# Tuning a minibinder against human methionine synthase

The target was the B12-binding N-terminal domain of human methionine synthase, the enzyme that converts homocysteine to methionine. Its binding site was almost entirely helical, a surface rich in methionine and other hydrophobic side chains, with several charged residues alongside.

Target sequence: QTDEWRNGPVEERLEYALVKGIEKHIIEDTEEARLNQKKYPRPLNIIEGPLMNGMKIVGDLFGAGKMFLPQVIKSARVMKKAVGHLIPFMEKEREETR

Starting minibinder, 83 residues: DEELREAVEALAILATVAFYEAYRRTLPDSEEGREEQRRRLRELIEEEAREAGPEAARFLEEHPEIVEEALEFFDLLWERRRQ

In silico complex, binder last:
Amino acid sequence: QTDEWRNGPVEERLEYALVKGIEKHIIEDTEEARLNQKKYPRPLNIIEGPLMNGMKIVGDLFGAGKMFLPQVIKSARVMKKAVGHLIPFMEKEREETR
Amino acid sequence: DEELREAVEALAILATVAFYEAYRRTLPDSEEGREEQRRRLRELIEEEAREAGPEAARFLEEHPEIVEEALEFFDLLWERRRQ
Repeated sequence: QTDEWRNGPVEERLEYALVKGIEKHIIEDTEEARLNQKKYPRPLNIIEGPLMNGMKIVGDLFGAGKMFLPQVIKSARVMKKAVGHLIPFMEKEREETR
Repeated sequence: DEELREAVEALAILATVAFYEAYRRTLPDSEEGREEQRRRLRELIEEEAREAGPEAARFLEEHPEIVEEALEFFDLLWERRRQ
């Protein structure tokens, strides 16, 4: 089933969505990760972890000639949406730490 | 055009991710070091655009906001990493 990946942990779903260029759930999944403060106490942890891991896979495939620019564009859109969701919370974090 | 812009932006994002992953454990704690890393990232983005072709390279030159957005993202990551 094409939706089996939805049953995995959020970090694996984020990485999968980035590699496959799937935007449908990216805001929902990024917010789920953000709310798990035990695992991701800071929004930066989500960026450096699953989001960067997914984009690293994309970059490796692109450099190896196994993924082409149209797919890379889709992955980049997914990354931009996920990071864009986190930026306001990163700004709130800064204000709260005085 | 829109498709060319998205291609160049995607290349800039890939370059920024690769650059940050390579150096995040050794990022300098000085403004001088940060400025050097910003120059290196700009050069990497420009190189990636040139490798993609003359249209991408020209588009990047004509749209400096693309590089500036990448540098701002790098600055955000660098700043937040210091906790």

All structures and binding outcomes here came from computation, with nothing measured. In each trial, a script made one or more swaps in the incumbent, the best design so far. Swaps always refer to binder positions.

## Trial 1: E6D + A7L + V17Y

With E6D + A7L + V17Y, predicted affinity was probably lost, so the starting design stayed. In binder helix 1, D6 kept the salt bridge to target R77 but left target I73, which the larger L7 now reached. Binder Y17 traded target M55 for M79, while the unchanged binder L11 lost target F62 and L69. The added bulk may have shifted the helix, though no single swap can be blamed.

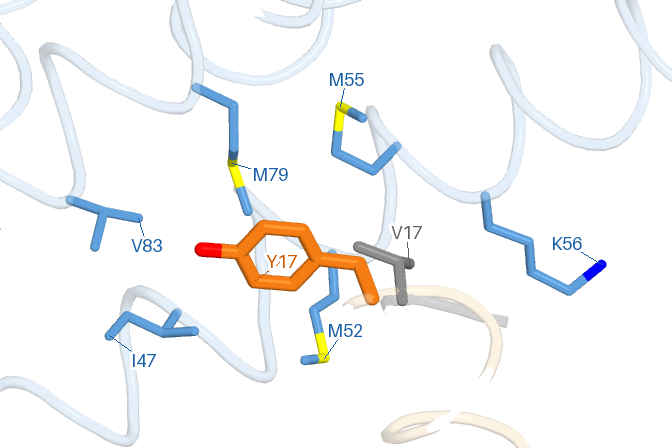
V17Y near target M52, M55 and M79, with the old side chain gray, the new one orange and target residues blue. Throughout, dashed lines are the polar contacts of just the one model drawn; only those that persist from model to model count as bonds in the text.

## Trial 2: Q83G

For Q83G, the prediction was essentially no change in affinity, and the swap was dropped. The binder's terminal glutamine had only grazed target R42, whereas glycine hydrogen-bonded to it through the backbone. Binder E79 lost its salt bridge to target R94, perhaps offsetting that gain.

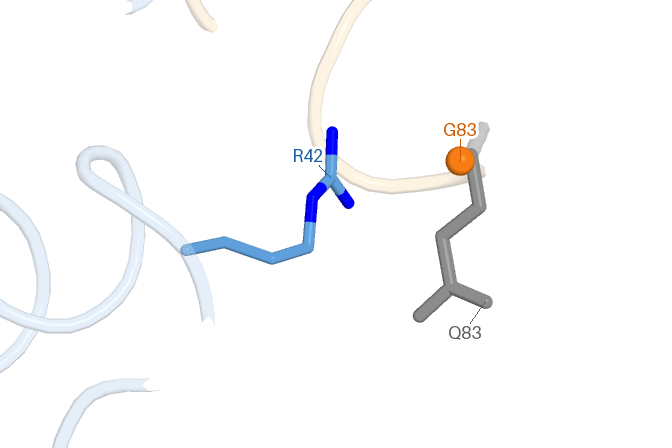
Q83G beside target R42.

## Trial 3: E6W + A7V + E79W

Modelling placed E6W + A7V + E79W far below the incumbent. None of the new side chains could be positioned reliably. Binder E6 and E79 had formed salt bridges with target R77 and R94, and replacing both with bulky, uncharged rings plausibly hurt, but their effects cannot be separated from that of A7V.

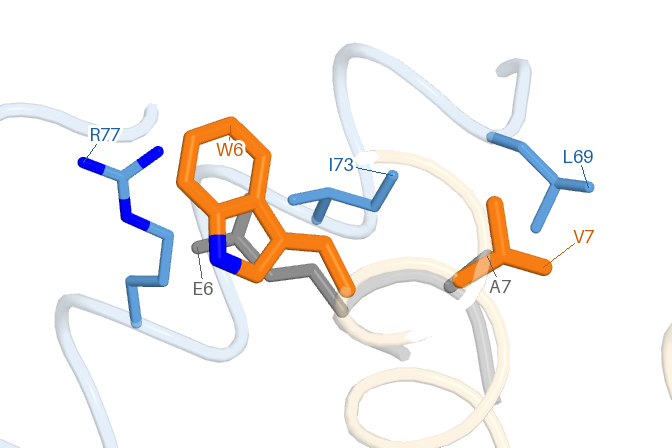
E6W + A7V with target L69, I73 and R77.

## Trial 4: R80E

R80E outperformed the incumbent in the predictions and replaced it. In binder helix 4, the arginine had hydrogen-bonded to the backbone of target M90 but held a positive charge close to target R94. Glutamate kept a backbone hydrogen bond to target R42, added a salt bridge to it, and rested against target L44 and M90. Exchanging repulsion for attraction likely helped, although the new acid lay near target E93.

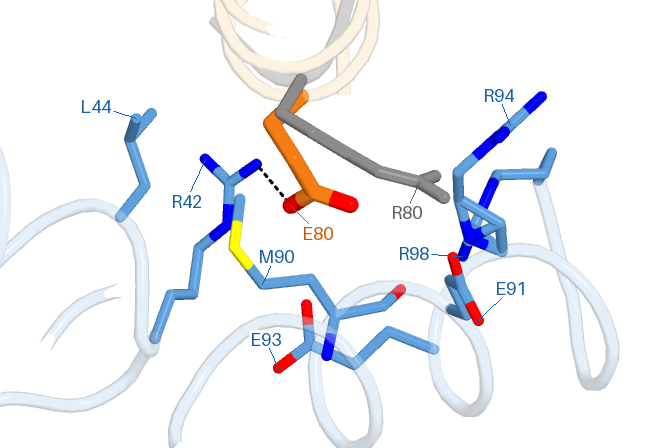
R80E among target R42, L44, M90, E93 and R94.

## Trial 5: E79D

After E79D, the target was expected to be bound about as well as before, and the incumbent stayed. In this background, neither acid at this helix 4 position touched the target consistently, so shortening it seemingly cost little.

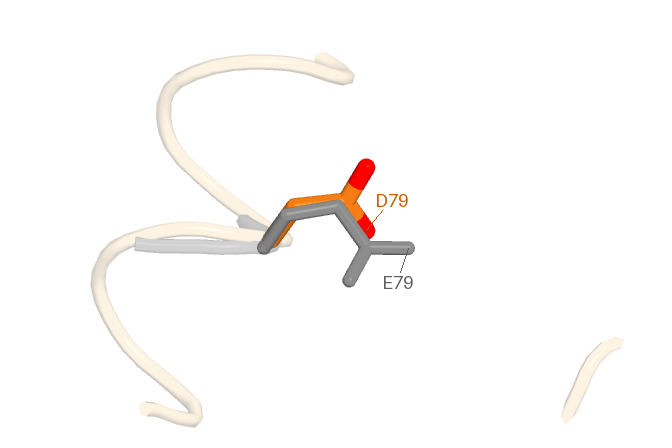
E79D, with no target residue close enough to draw.

## Trial 6: A7M

As a result of A7M, computed affinity was neither gained nor lost, and alanine was retained. Both side chains leaned on target L69, so the longer methionine found no additional partner.

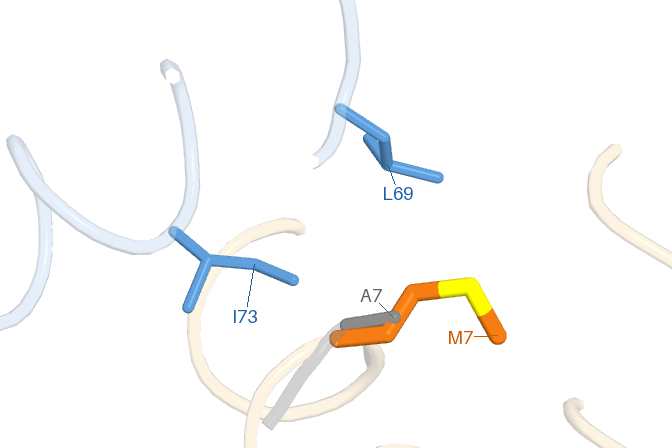
A7M beside target L69 and I73.

## Trial 7: A18Q + E79D + E80A + R81K

The predicted outcome of A18Q + E79D + E80A + R81K was a gain in affinity, and all four were carried forward. Binder A80 gave up the salt bridge to target R42 but kept the backbone hydrogen bond and the contact with target L44, without placing an acid near target E93. Binder D79 paired with target R94, and binder K81 preserved the salt bridge to target E48 while also packing against it. In helix 1, binder Q18 merely brushed target G59.

A neutral residue at binder position 80 may suit a patch carrying both charges, but that swap was never tested alone.

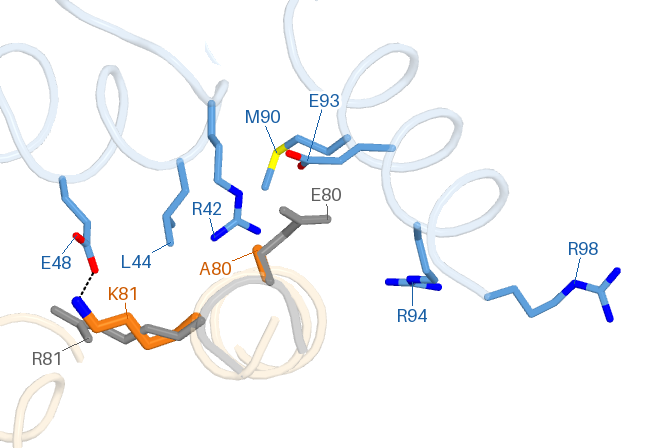
E80A + R81K with target R42, L44, E48, E93 and R94.

## Trial 8: E9W + A10Y + L14Q

The calculations put E9W + A10Y + L14Q far behind the incumbent. Binder W9 lay against target K80 but could not replace the glutamate's salt bridge. Binder Y10 left target I73 and extended toward M55 and V58. Binder Q14 abandoned target G59 and F62, hydrogen-bonding to the backbone of M55 instead. Despite the new contacts, extra bulk and polarity probably disturbed the fit of helix 1's hydrophobic face.

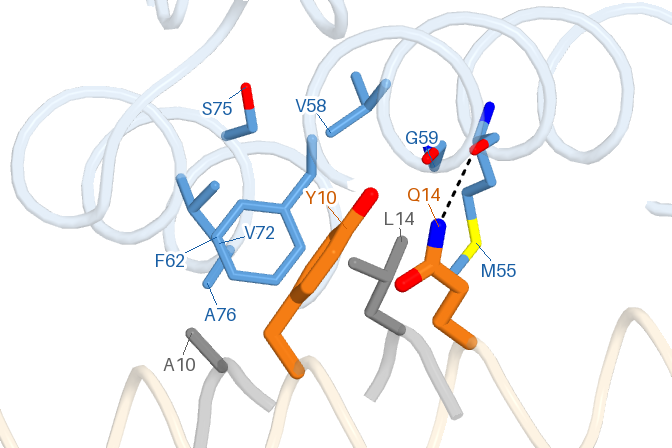
A10Y + L14Q among target M55, V58, G59, F62 and V72.

## Trial 9: R24H

R24H roughly matched the incumbent in modelled binding and was not kept. The arginine, in the loop after binder helix 1, had formed a salt bridge with target E48, which histidine hardly reached. The loss may have been tolerable because binder Y20 and K81 also engaged that glutamate.

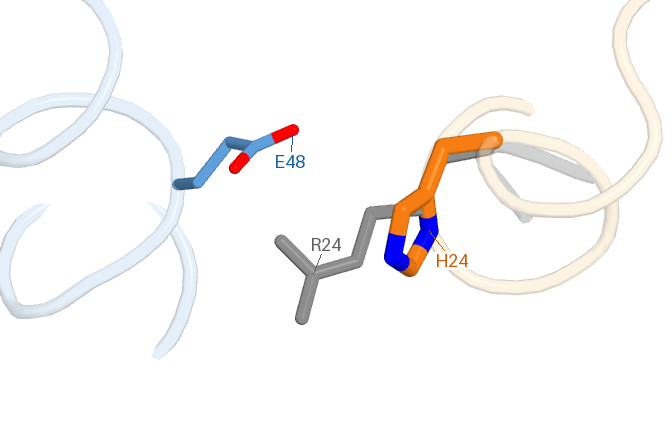
R24H next to target E48.

## Trial 10: V17L

Following V17L, binding was predicted to be about as good as the incumbent's, and valine stayed. Leucine held on to target M55 and exchanged target M52 for M79. This cluster of flexible methionines apparently accommodated either aliphatic side chain.

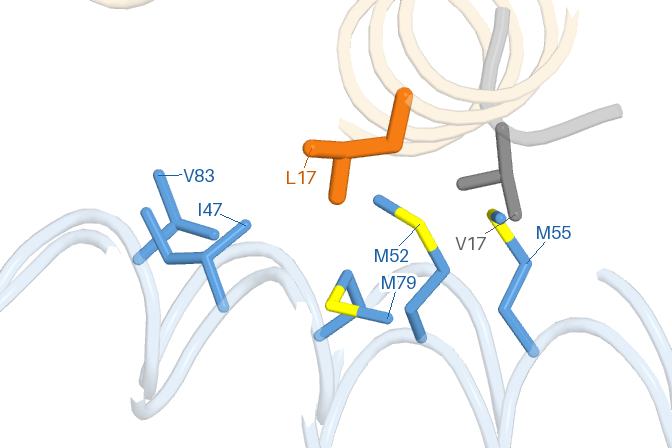
V17L among target M52, M55 and M79.

## Trial 11: Q83T

Q83T brought no clear gain or loss of predicted affinity and was set aside. Glutamine's hydrogen bonds to target R42 and T97 gave way to packing against T97. As with glycine earlier, the binder's last side chain seemed to matter little.

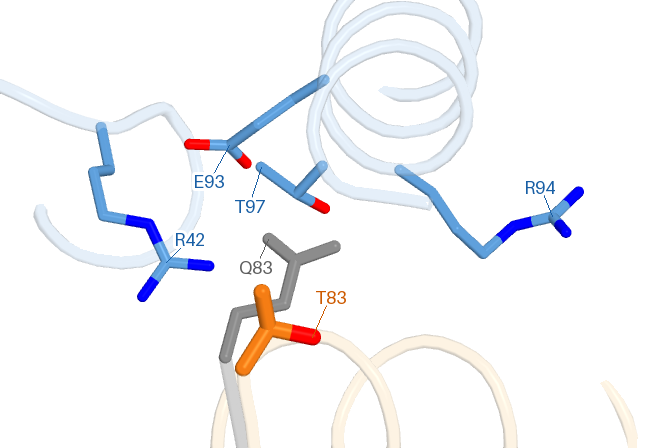
Q83T near target R42 and T97.

## Trial 12: A10W + V17W + L76V + A80W

For A10W + V17W + L76V + A80W, the computed result was a large loss of affinity, and the set was discarded. No dependable bound arrangement emerged, so there were no new contacts to interpret. Three small binder residues facing the target had become tryptophans, which suggests crowding, while the leucine that had met target I87 and M90 was shortened.

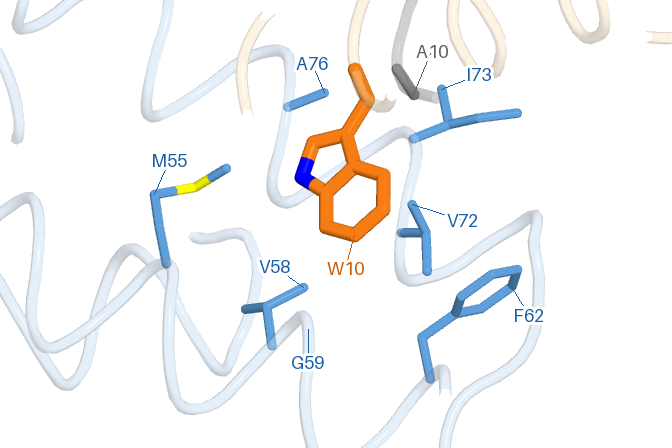
A10W with target F62, V72, I73 and A76.

## Trial 13: I13L

Modelling placed I13L slightly above the incumbent, and it was adopted. In binder helix 1, isoleucine had rested against target K80, whereas leucine contacted target A76 and M79. Moving the branch point one carbon outward probably let a side chain of the same size settle onto more hydrophobic partners.

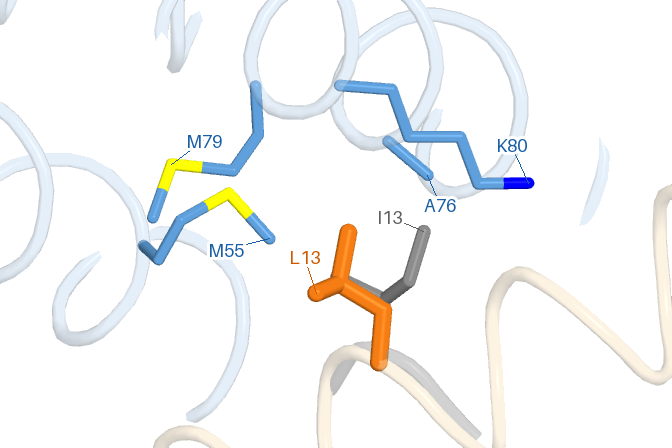
I13L beside target A76, M79 and K80.

## Trial 14: E21M + E47A + A52Q

E21M + E47A + A52Q slightly outperformed the incumbent in predicted binding and took its place. Binder M21 touched target M52, as glutamate had, and binder L77 now joined it there. In binder helix 2, position 47 had no lasting target contact before or after, and Q52 only skimmed target F62 and L69. A nonpolar neighbor for target M52 is a plausible benefit, although no variant isolated it.

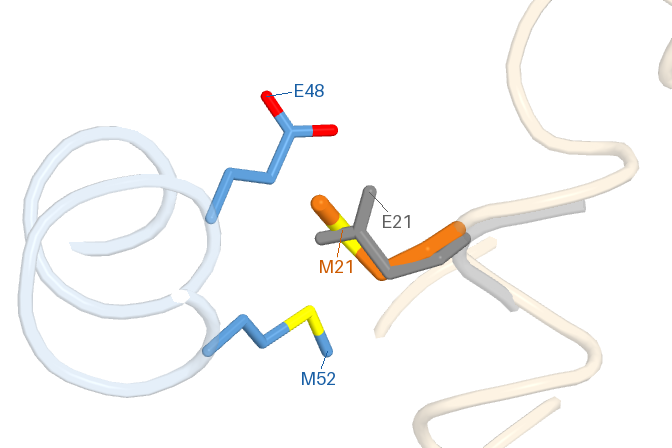
E21M near target E48 and M52.

## Trial 15: F73D

After F73D, the target was expected to be held about equally well, and phenylalanine was retained. The ring in binder helix 4 had contacted target V83, while aspartate found no steady partner. Losing a hydrophobic contact often carries a cost, and the contacts do not clearly explain this tolerance.

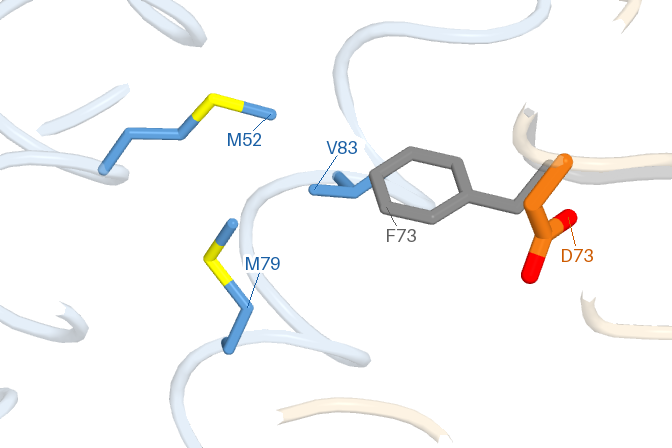
F73D with target M52, M79 and V83.

## Trial 16: E65D

With E65D, modelled affinity neither rose nor fell appreciably, leaving the incumbent in place. The swap conserved the charge at a helix 4 position where neither residue steadily engaged the target.

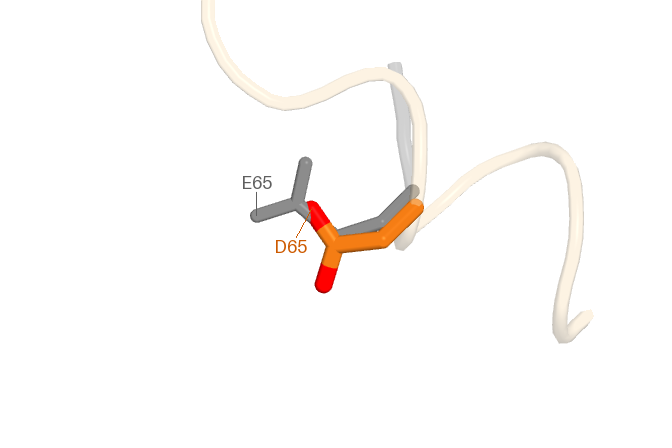
E65D, with no target residue near enough to show.

## Trial 17: E6M + A7M + A10R + L11I

The prediction for E6M + A7M + A10R + L11I was a steep drop in affinity, and none was kept. Binder M6 stayed on target I73 but lost the salt bridge to R77. Binder R10 pushed a long, charged side chain against hydrophobic target F62, L69 and V72, while binder I11 lost leucine's hold on F62 and L69. Binder M7 met target L69, as in its earlier, neutral trial, so the other three swaps are likelier causes.

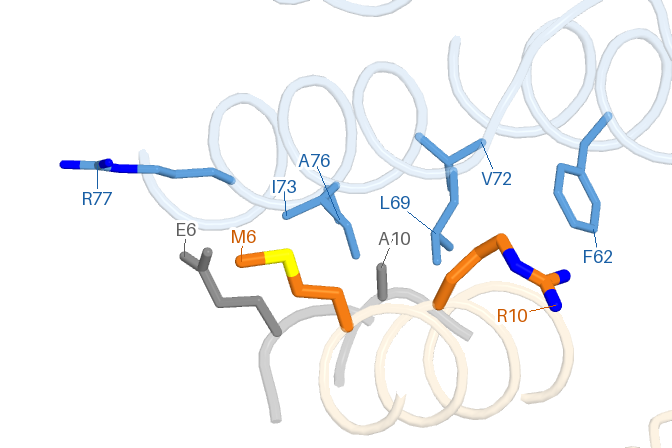
A10R + E6M among target F62, L69, V72, I73 and R77.

## Trial 18: A22E

The calculations put A22E about level with the incumbent, which stayed. Neither side chain at this helix 1 position made sustained contact with the target, presumably leaving the new charge little to act on.

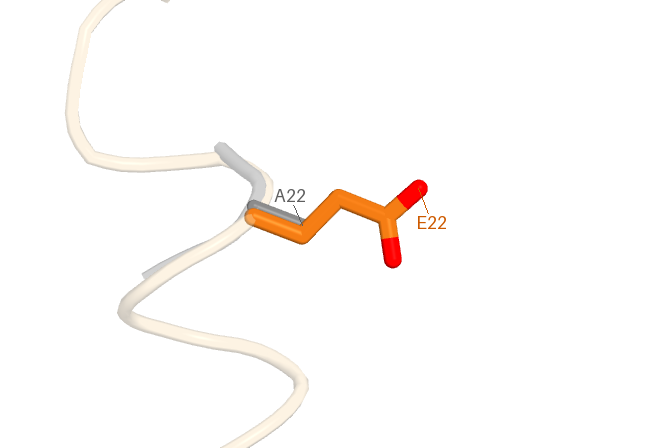
A22E, with no target residue within drawing range.

## Trial 19: K81R

K81R approximately matched the incumbent's predicted affinity, and lysine remained. The restored arginine still contacted target L44 and formed a salt bridge with target E48, suggesting that either positive side chain could serve.

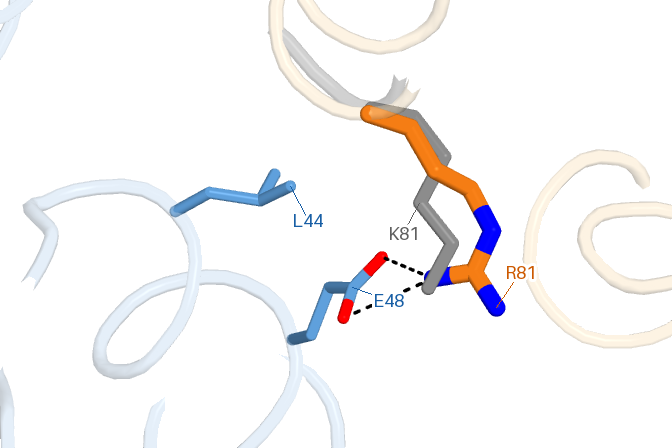
K81R beside target L44 and E48.

## The final design

The best design came from trial 14 and was predicted to bind far better than the start, with a confidently modelled interface. It carried I13L + A18Q + E21M + E47A + A52Q + E79D + R80A + R81K.

Final sequence: DEELREAVEALALLATVQFYMAYRRTLPDSEEGREEQRRRLRELIEAEAREQGPEAARFLEEHPEIVEEALEFFDLLWDAKRQ

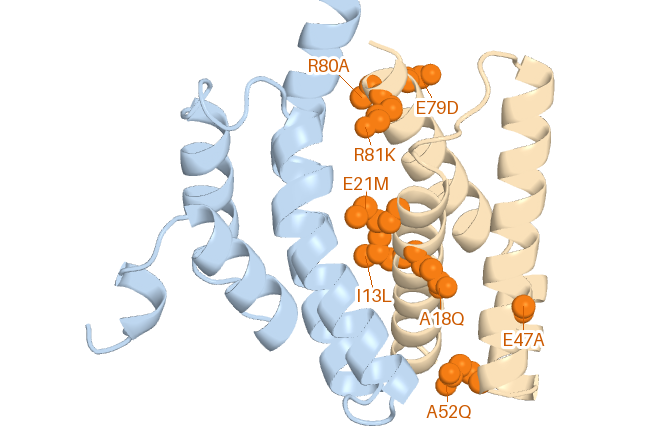
The final complex, with the target pale blue, the binder pale orange and side chains that differ from the start as orange spheres.

## What this target wants from a binder

The predictions favored a closely fitting hydrophobic face on binder helix 1. A small A10 sat against target V72 and I73, binder L11 and L14 covered target F62, and binder L13 reached target A76 and M79. Valine or leucine worked at binder position 17, and binder M21 met target M52. Around this face, binder acids E6 and E9 paired with target R77 and K80, while binder Y20 hydrogen-bonded to target E48.

On helix 4, the favored design placed binder L76 on target I87 and M90, and binder L77 on target I47 and M52. It had an acid at binder position 79 for target R94 and a positive side chain at 81 for target E48. Alanine at binder position 80 kept the backbone hydrogen bond to target R42 without repelling nearby charges. Binder positions 24, 73 and 83 tolerated the swaps tried, despite touching the target.

The predictions disfavored arginine at binder position 80. They also disfavored combinations that enlarged binder position 10, made position 14 polar, or replaced the acids at 6 and 9 with hydrophobic residues, although those warnings rest on grouped swaps.